# Nanobody variants against an LprI-like protein from Candidatus Accumulibacter

The starting design was a 123-residue nanobody that sat against a helical surface of its target, the lysozyme inhibitor LprI-like N-terminal domain-containing protein from Candidatus Accumulibacter. The target sequence may represent a single domain. All structures and binding effects were computed, not measured, and may be mistaken.

Target: MIGINGNALAPMVALIAICWLGIQENAWAANQDCTQAVSSAEMLTCANQRYEAADAELNRIYQQLASQLPQQRRGQLKAAQKAWIVFRDQNAAFVAGAAEGGTQYPILQVSELAEMTEQRTQQLQAHIQ

Starting binder: QVQLVESGGGLVQAGGSLRLSCAASGFIFSLYAMGWYRQAPGKEREFVAAIDKYGRNTYYADSVKGRFTISRDNAKNTVYLQMNSLKPEDTAVYYCAVHLLFDDDDVDDVDYWGQGTQVTVSS

Folding the sequences together gives this model.
């Protein structure tokens, strides 16, 4: 990084197209201190991180539950999940509508998506043995 | 409601290239997986390619791997199919598709279809 150029190894100082080690690593660099997000851009970044984490966990739990079910019950679960996805999106738009036209709209929308997704994971977990 | 409008089809010589586009509206594009399917005359509609909502994972039918590339631009609500090294057997109507929940390439799991665009590859 820039701090690395403190030594005469110039070519070794890669301004990395892709970053650190341990690293690189998805939005982790952006994940850091969401307790101090104050700008709309920071708040939206943090809301997206929360949603992405919730989405990944729901997918994991959905797949785990589906793997325990016979085919007919997997079909019922899939149908319920598709209906929930449609509801999720419409509800998030409704909640965000309170801020229509402003910079808070996408923050409220994505935050509601994240919260609903976290709750859905809990609902599905209740059916896992 | 959900609208998917394909474009970029046409007549091309074998070995040539085409890029298909699918403009999407009526839903939050960045939250859904997108796919391309095709139907040749007298055949059933078949899977071609899919891309997840994040643009991170792509999937291809064996018949097109290495020749076709799916991509998406969430800022433009558009999914693309770059088709290179086209063969006469690629002649078909190509359909853009939306999956609410993508867990396989089953045609019956597509939730919304586009109108299709014709691709004809002459020998």
């Amino acid at each position: 990084m820039i701090g690395i150029n403190g030594n005469a190894l110039a070519p070794m100082v890669a301004l990395i197209a892709i970053c650190w080690l341990g690293i690189q690593e998805n939005a982790w660099a952006a994940n850091q201190d969401c307790t101090q997000a104050v700008s709309s851009a920071e708040m939206l970044t943090c809301a997206n991180q929360r949603y992405e984490a919730a989405d990944a966990e729901l997918n994991r739990i959905y797949q785990q539950l589906a793997s325990q079910l016979p085919q007919q019950r997997r079909g019922q679960l899939k149908a319920a999940q598709k209906a929930w996805i449609v509801f999720r999106d419409q509800n998030a738009a409704f909640v965000a509508g309170a801020a229509e036209g402003g910079t808070q709209y996408p923050i409220l929308q994505v935050s509601e998506l994240a919260e609903m997704t976290e709750q859905r994971t809990q609902q599905l977990q209740a059916h896992i043995q | 409601q959900v609208q998917l409008v394909e474009s970029g089809g046409g007549l091309v010589q074998a070995g040539g290239s085409l890029r298909l586009s699918c403009a999407a509206s009526g839903f939050i594009f960045s939250l859904y997986a997108m796919g391309w399917y095709r139907q040749a005359p007298g055949k059933e509609r078949e899977f071609v390619a899919a891309i997840d909502k994040y643009g991170r994972n792509t999937y291809y039918a064996d018949s097109v791997k290495g020749r076709f590339t799916i991509s998406r631009d969430n800022a433009k609500n558009t999914v693309y199919l770059q088709m290179n090294s086209l063969k006469p057997e690629d002649t078909a109507v190509y359909y853009c598709a939306v999956h609410l929940l993508f867990d396989d390439d089953d045609v019956d799991d597509v939730d919304y279809w586009g109108q299709g665009t014709q691709v004809t590859v002459s020998s």

Numbering is sequential along each chain and follows no antibody scheme.

In the binder's CDR1, Ile28 rested against target Asp89, Leu31 against target Tyr51 and Leu113, and Tyr32 against target Ile85 while hydrogen bonding to Asp89. In CDR2, Lys53 and Arg56 formed salt bridges with target Asp55 and Glu52, respectively, and Tyr54 contacted both acids. In CDR3, Leu100 and Leu101 lay against target Lys82, while Asp103, Asp109 and Asp111 paired with target Lys78 or Lys82.

Each variant was built on and compared with the running best, initially this design.

## 1. D52N/L101I

With D52N/L101I, computed binding went up. Binder Leu101 had touched target Tyr62, Gln81 and Lys82; isoleucine gave up Tyr62, kept the others and added Lys78 and Ile85. Its branched shape may suit this surface of lysine stems and isoleucine, although the effect of D52N, which made no stable contact, could not be separated. The binder moved, losing its Arg56 and Asp103 salt bridges. This variant became the running best.

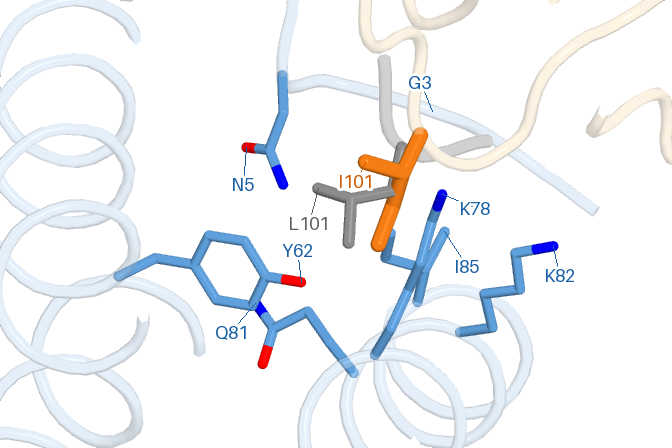
L101I is shown among target Tyr62, Lys78, Gln81, Lys82 and Ile85, with the old side chain gray, the new one orange and target residues blue. The close-ups each come from a single predicted structure, whose polar contacts are dashed; the text counts only contacts that most of the models share.

## 2. L31N/I101F

L31N/I101F was predicted to diminish binding. Binder Asn31 replaced leucine's nonpolar contacts at target Tyr51 and Leu113 with hydrogen bonds to Tyr51 and Asp89. Binder Phe101 reached target Tyr62 but left Lys82. The Arg56 and Asp103 salt bridges returned as the binder repositioned, yet they apparently did not offset the altered packing. Neither edit was kept.

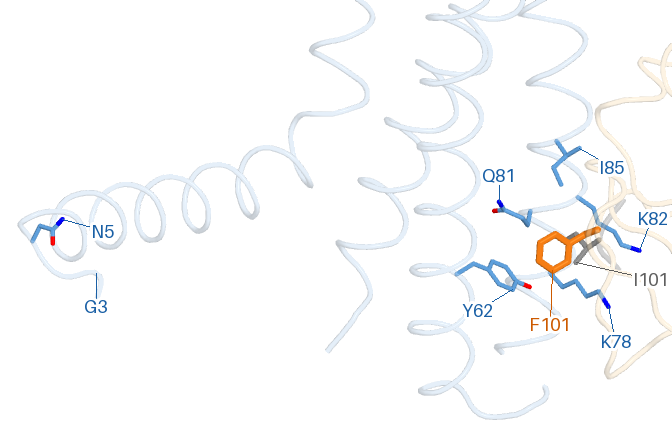
I101F is shown with target Tyr62, Lys78, Gln81, Lys82 and Ile85.

## 3. Y54S/H99Q

Y54S/H99Q left computed binding about level. Binder Tyr54 had leaned on target Glu52 and hydrogen bonded to Asp55, whereas the shorter serine held neither. Position 99 made no lasting contact before or after. New links from binder Tyr32 to target Arg88 and binder Lys53 to target Glu52 may have compensated. The running best stood.

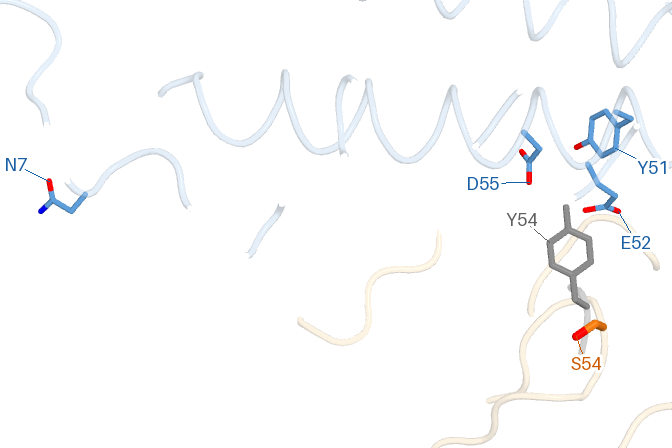
Y54S is shown near target Tyr51, Glu52 and Asp55.

## 4. I28N/Y59N

Computed binding fell sharply with I28N/Y59N, and the pair was dropped. Binder Ile28 had rested on target Asp89, but in the displaced complex Asn28 only grazed target Gln109. Binder position 59, previously without a stable contact, brushed target Asn7. Losing nonpolar bulk at position 28 was a plausible cause, though it was not tested alone.

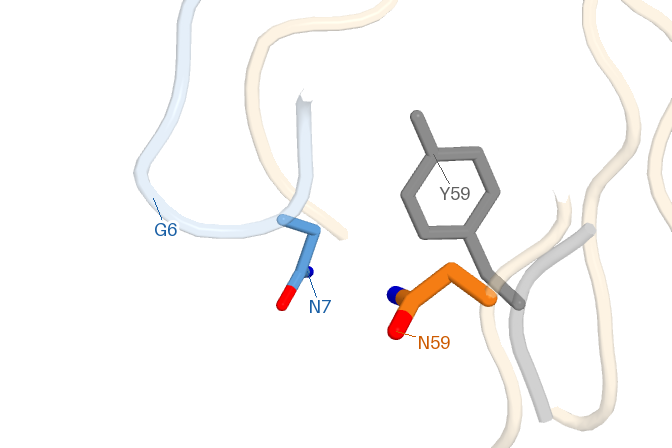
Y59N is shown near target Gly6 and Asn7.

## 5. Y54G/N57S

Y54G/N57S made little difference to computed binding and was not retained. Glycine removed the contacts of binder Tyr54 with target Glu52 and Asp55, and position 57 remained unengaged. Binder Leu31 also slipped away from target Leu113. Together with the serine variant, this suggested that the ring at position 54 was dispensable.

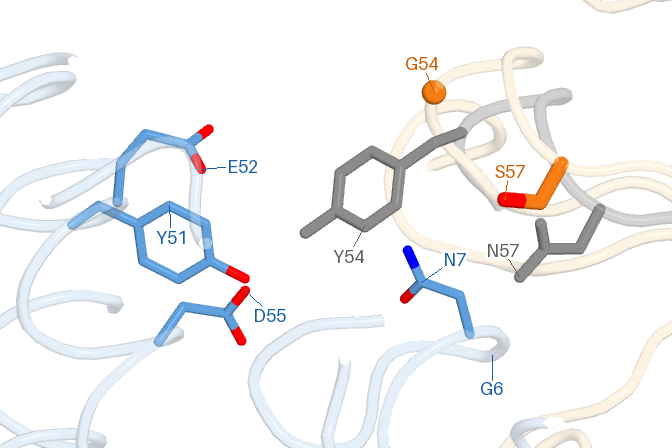
Y54G/N57S is shown with target Asn7, Tyr51, Glu52 and Asp55.

## 6. A33D/Y54H

For A33D/Y54H, computed binding went down. Binder His54 hydrogen bonded to target Glu52 in place of tyrosine's bond to Asp55, and position 33 had no persistent contact in either form. Other contacts were gained, including salt bridges from binder Lys53 and Asp103, so the interface did not readily explain the decline. The added charge at position 33 may have disturbed the binder's loops. Both edits were discarded.

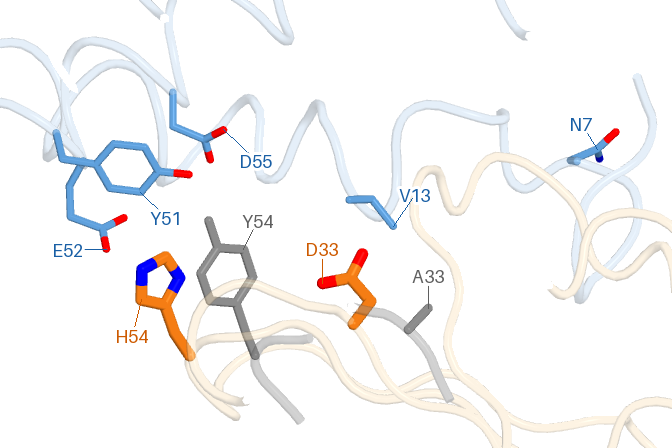
A33D/Y54H is shown with target Tyr51, Glu52 and Asp55.

## 7. L31N/D109N

L31N/D109N was predicted to diminish binding and was set aside. Binder Asn31 hydrogen bonded to target Tyr51 and Asp89 and still lay against Tyr51, but lacked leucine's contact with Leu113. Binder Asp109 had formed salt bridges with target Lys78 and Lys82; neutral asparagine kept only a hydrogen bond to Lys82. Lost packing, lost charge pairing or both could have been responsible.

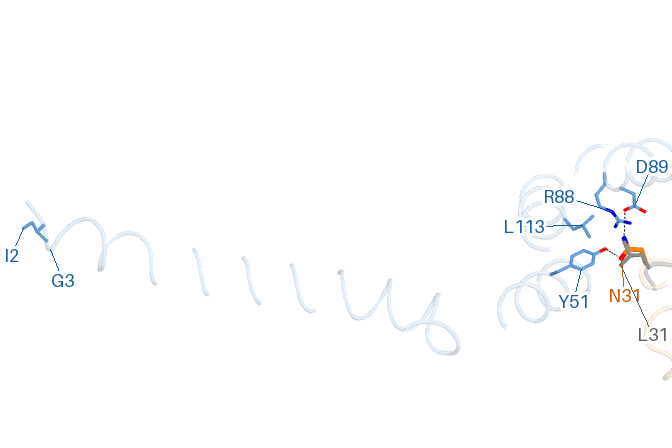
L31N is shown with target Tyr51, Arg88, Asp89 and Leu113.

## 8. I28L/D109Y

I28L/D109Y sent computed binding far down, leaving the running best in place. No reliable placement of the binder emerged, so the new contacts were unknown. The edits reshaped the binder side chain lying on target Asp89 and put a bulky, neutral ring where a carboxylate had met target Lys78 and Lys82. The latter was the more drastic chemical change.

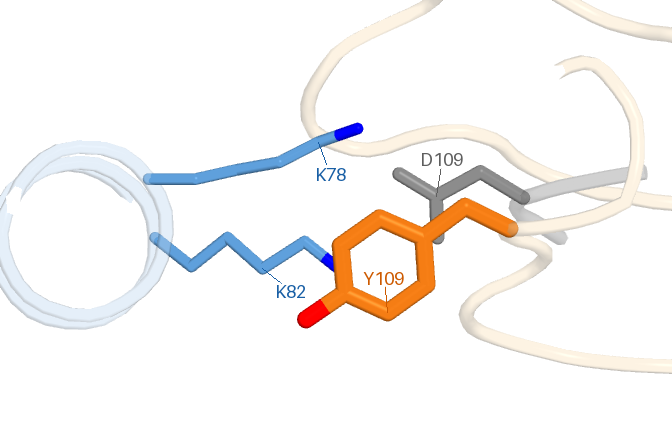
D109Y is shown with target Lys78 and Lys82.

## 9. A33T/D111S

A large drop in computed binding followed A33T/D111S, and neither edit was carried forward. This complex could not be modelled with confidence. Binder Ala33 had made no regular contact, whereas binder Asp111 had formed a salt bridge with target Lys82 that serine could not reproduce. That loss may have mattered, as may crowding from the larger threonine.

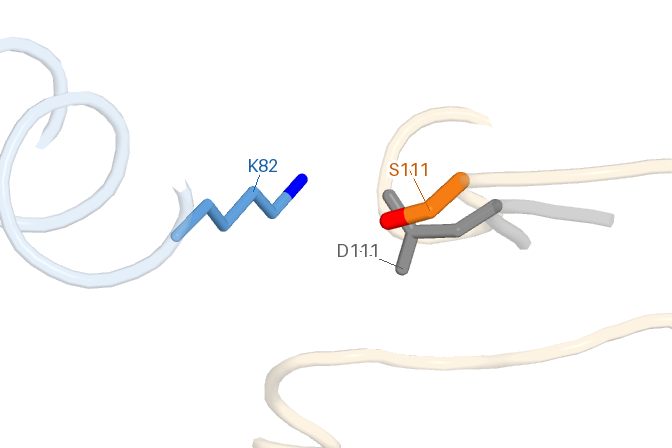
D111S is shown with target Lys82.

## 10. V98L/H99N

Computed binding held roughly steady with V98L/H99N, so the running best was unchanged. Neither binder position engaged the target consistently before or after. As the binder resettled, its Tyr32 and Lys53 gained polar contacts, its Tyr54 moved a hydrogen bond from target Asp55 to Glu52, and its Leu31 left target Leu113. These exchanges appeared to balance.

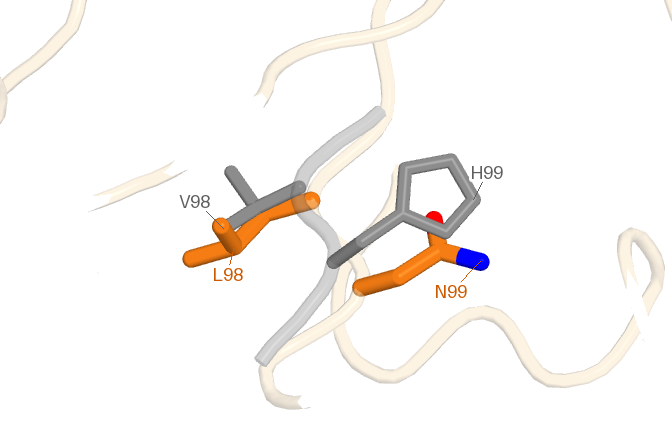
V98L/H99N is shown with the old binder laid onto the new pose and no target residue close enough to draw.

## 11. F27L/L100S

F27L/L100S was predicted to diminish binding and was not adopted. Binder Leu100 had lain against target Lys82, while serine touched Ile85 instead; position 27 had no stable contact either way. Binder Asp103 regained its salt bridge, but binder Ile101 lost target Lys78 and binder Asp109 traded its salt bridge with Lys82 for a backbone hydrogen bond. A small polar residue at position 100 may have supported CDR3 less well.

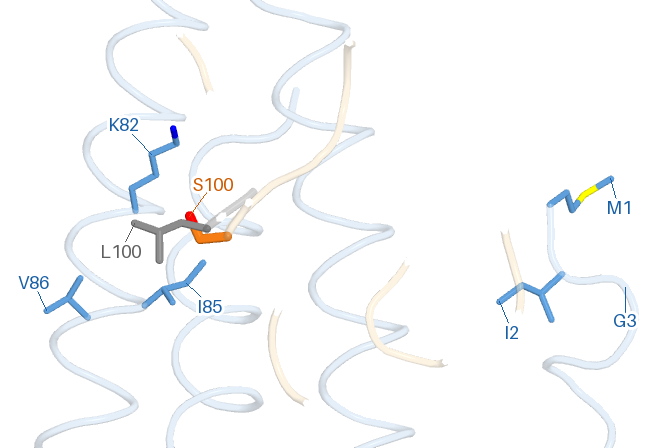
L100S is shown with target Lys82, Ile85 and Val86.

## 12. Y32L/L100E

With Y32L/L100E, computed binding went down steeply, and the variant was abandoned. The binder's position was too uncertain to assign contacts. Leucine lacked both the ring that binder Tyr32 had laid on target Ile85 and the hydroxyl suited to bonding with Asp89. Glutamate at binder position 100 might have paired with target Lys82, but it also brought charge close to nonpolar Ile85.

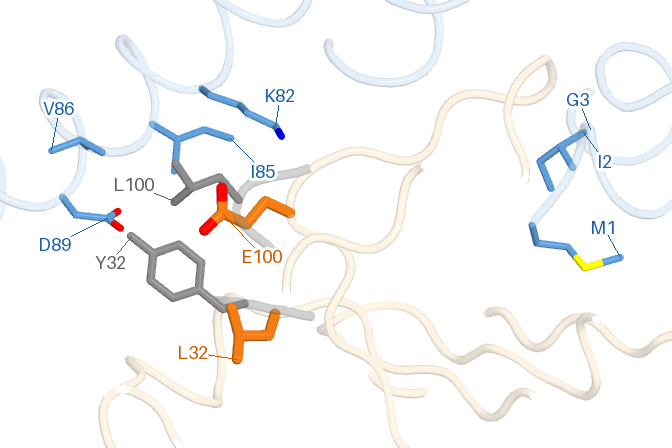
Y32L/L100E is shown with target Lys82, Ile85, Val86 and Asp89.

## 13. F102H/D111I

F102H/D111I was predicted to diminish binding greatly and was not kept. Binder position 102 made no dependable contact as either residue. The binder adopted a different orientation, in which its Ile111 met target Ile85 and the former salt bridge to Lys82 was gone. As with D111S, the result suggested that this charge helped locate the binder, although each test included another edit.

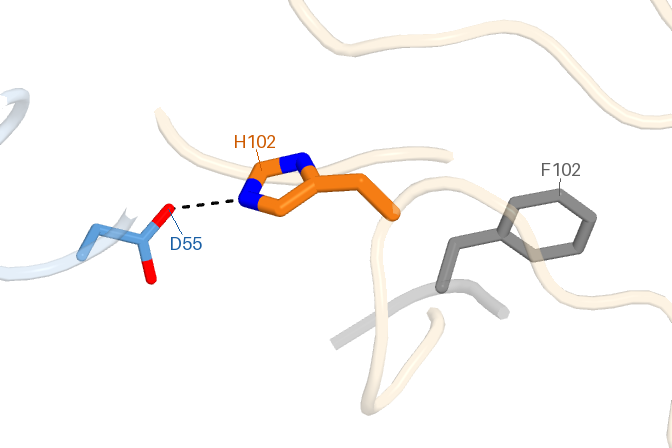
F102H is shown near target Asp55, with the old binder laid onto the new pose.

## 14. L31F/Y112E

Computed binding declined with L31F/Y112E, and the running best remained. Binder Phe31 preserved the contact with target Leu113 but exchanged Tyr51 for Asp89, a carboxylate to which its ring could offer no conventional hydrogen bond. Binder position 112 had no sustained contact before or after, though an indirect effect of the new charge could not be excluded.

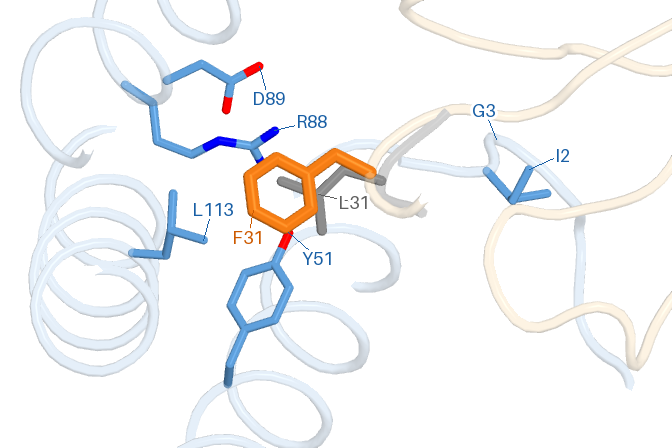
L31F is shown with target Tyr51, Arg88, Asp89 and Leu113.

## 15. Y54R/I101L

Y54R/I101L brought computed binding down and was discarded. Binder Arg54 formed a salt bridge with target Glu52 but lost tyrosine's hydrogen bond to Asp55. Leucine, restored at binder position 101, touched target Gln81, Lys82 and Ile85 but not Lys78. This was consistent with a preference for isoleucine there, although the arginine may also have carried a cost.

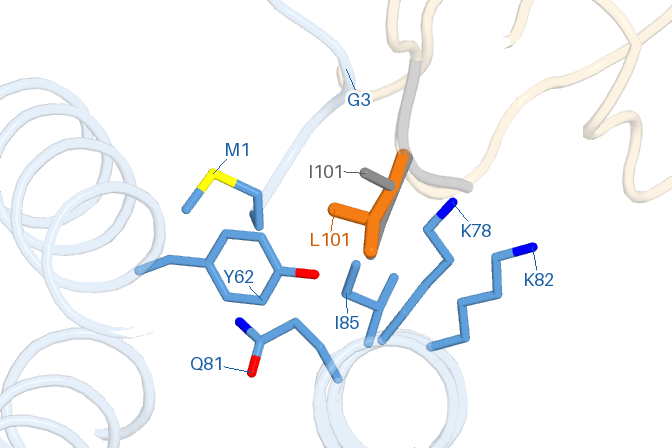
I101L is shown with target Tyr62, Lys78, Gln81, Lys82 and Ile85.

## 16. D103W/D109Q

D103W/D109Q was predicted to diminish binding substantially, and neither edit was retained. Binder Asp103 had only skimmed target Lys78, and tryptophan settled against target Tyr62 and Gln63 instead. Binder Gln109 lay along Lys78 and hydrogen bonded to it, but the salt bridges to Lys78 and Lys82 disappeared. Aromatic packing apparently could not replace negative charge facing these lysines.

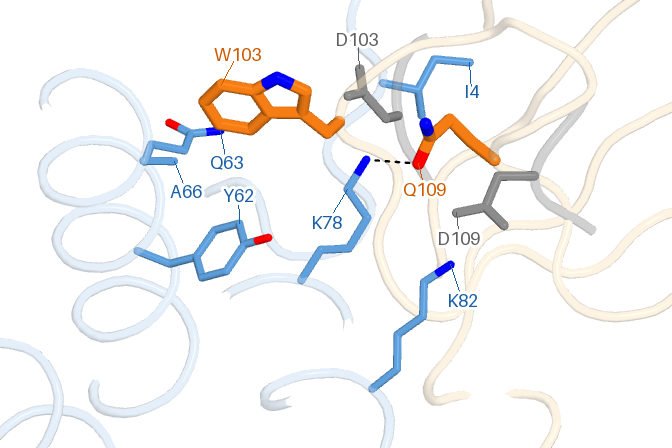
D103W/D109Q is shown with target Tyr62, Gln63, Lys78 and Lys82.

## 17. L31H/L100I

L31H/L100I was predicted to boost binding and became the running best. Binder His31 left target Tyr51 but kept Leu113, and it both leaned on and hydrogen bonded to Asp89. It thus combined the packing seen with phenylalanine and the polar bond seen with asparagine. Binder Ile100 retained target Lys82 and added Ile85, and binder Asp103 recovered its salt bridge to Lys78. Either edit, or both, could have produced the gain.

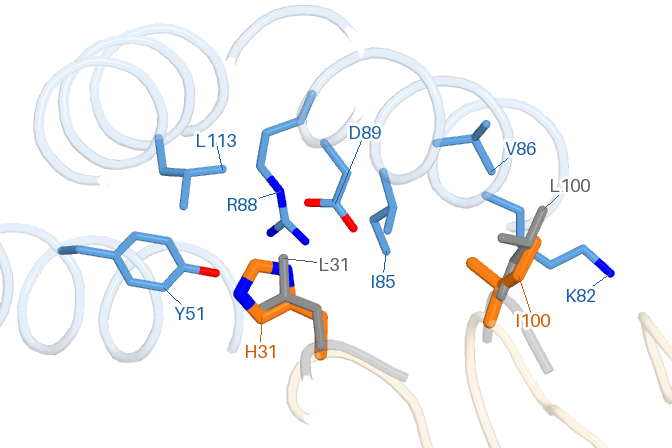
L31H/L100I is shown with target Tyr51, Lys82, Ile85, Asp89 and Leu113.

## The best design and what the target wants

The best design overall carried L31H/D52N/L100I/L101I. Its computed binding was far above that of the starting design, and its interface was modelled with moderate confidence.

Final binder: QVQLVESGGGLVQAGGSLRLSCAASGFIFSHYAMGWYRQAPGKEREFVAAINKYGRNTYYADSVKGRFTISRDNAKNTVYLQMNSLKPEDTAVYYCAVHIIFDDDDVDDVDYWGQGTQVTVSS

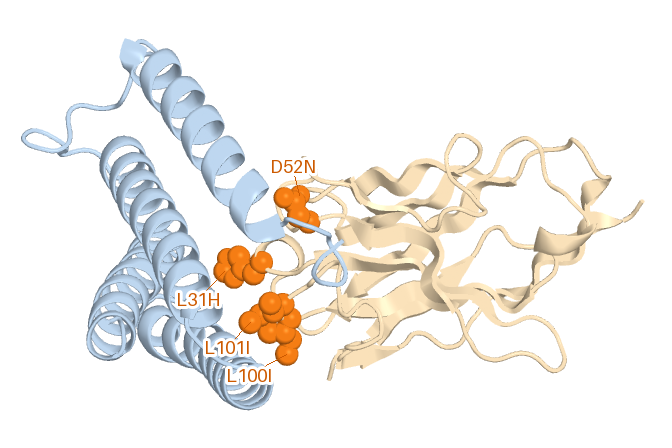
The whole final complex is shown with the target pale blue, the binder pale orange and side chains that differ from the start as orange spheres.

Because edits came in pairs, preferences at individual positions remained inferences. In CDR3, the predictions favored branched nonpolar side chains, specifically isoleucine, at binder positions 100 and 101, covering target Ile85 and neighboring Lys78, Gln81 and Lys82. They also favored negative charge facing the lysines: in the final model, binder Asp103, Asp106 and Asp109 paired with Lys78, and Asp109 and Asp111 with Lys82.

In CDR1, the predictions favored isoleucine at position 28 and rings able to both pack and hydrogen bond at positions 31 and 32. His31 linked target Asp89 with Leu113, and Tyr32 linked Asp89 with Ile85. In CDR2, binder Lys53 paired with target Asp55 but was never varied, while position 54 tolerated small residues.

The predictions argued against removing the charge at binder positions 109 or 111, placing serine or glutamate at 100, and replacing Ile28, Tyr32 or Ala33. Extra salt bridges were no guarantee of higher computed binding when packing was lost elsewhere.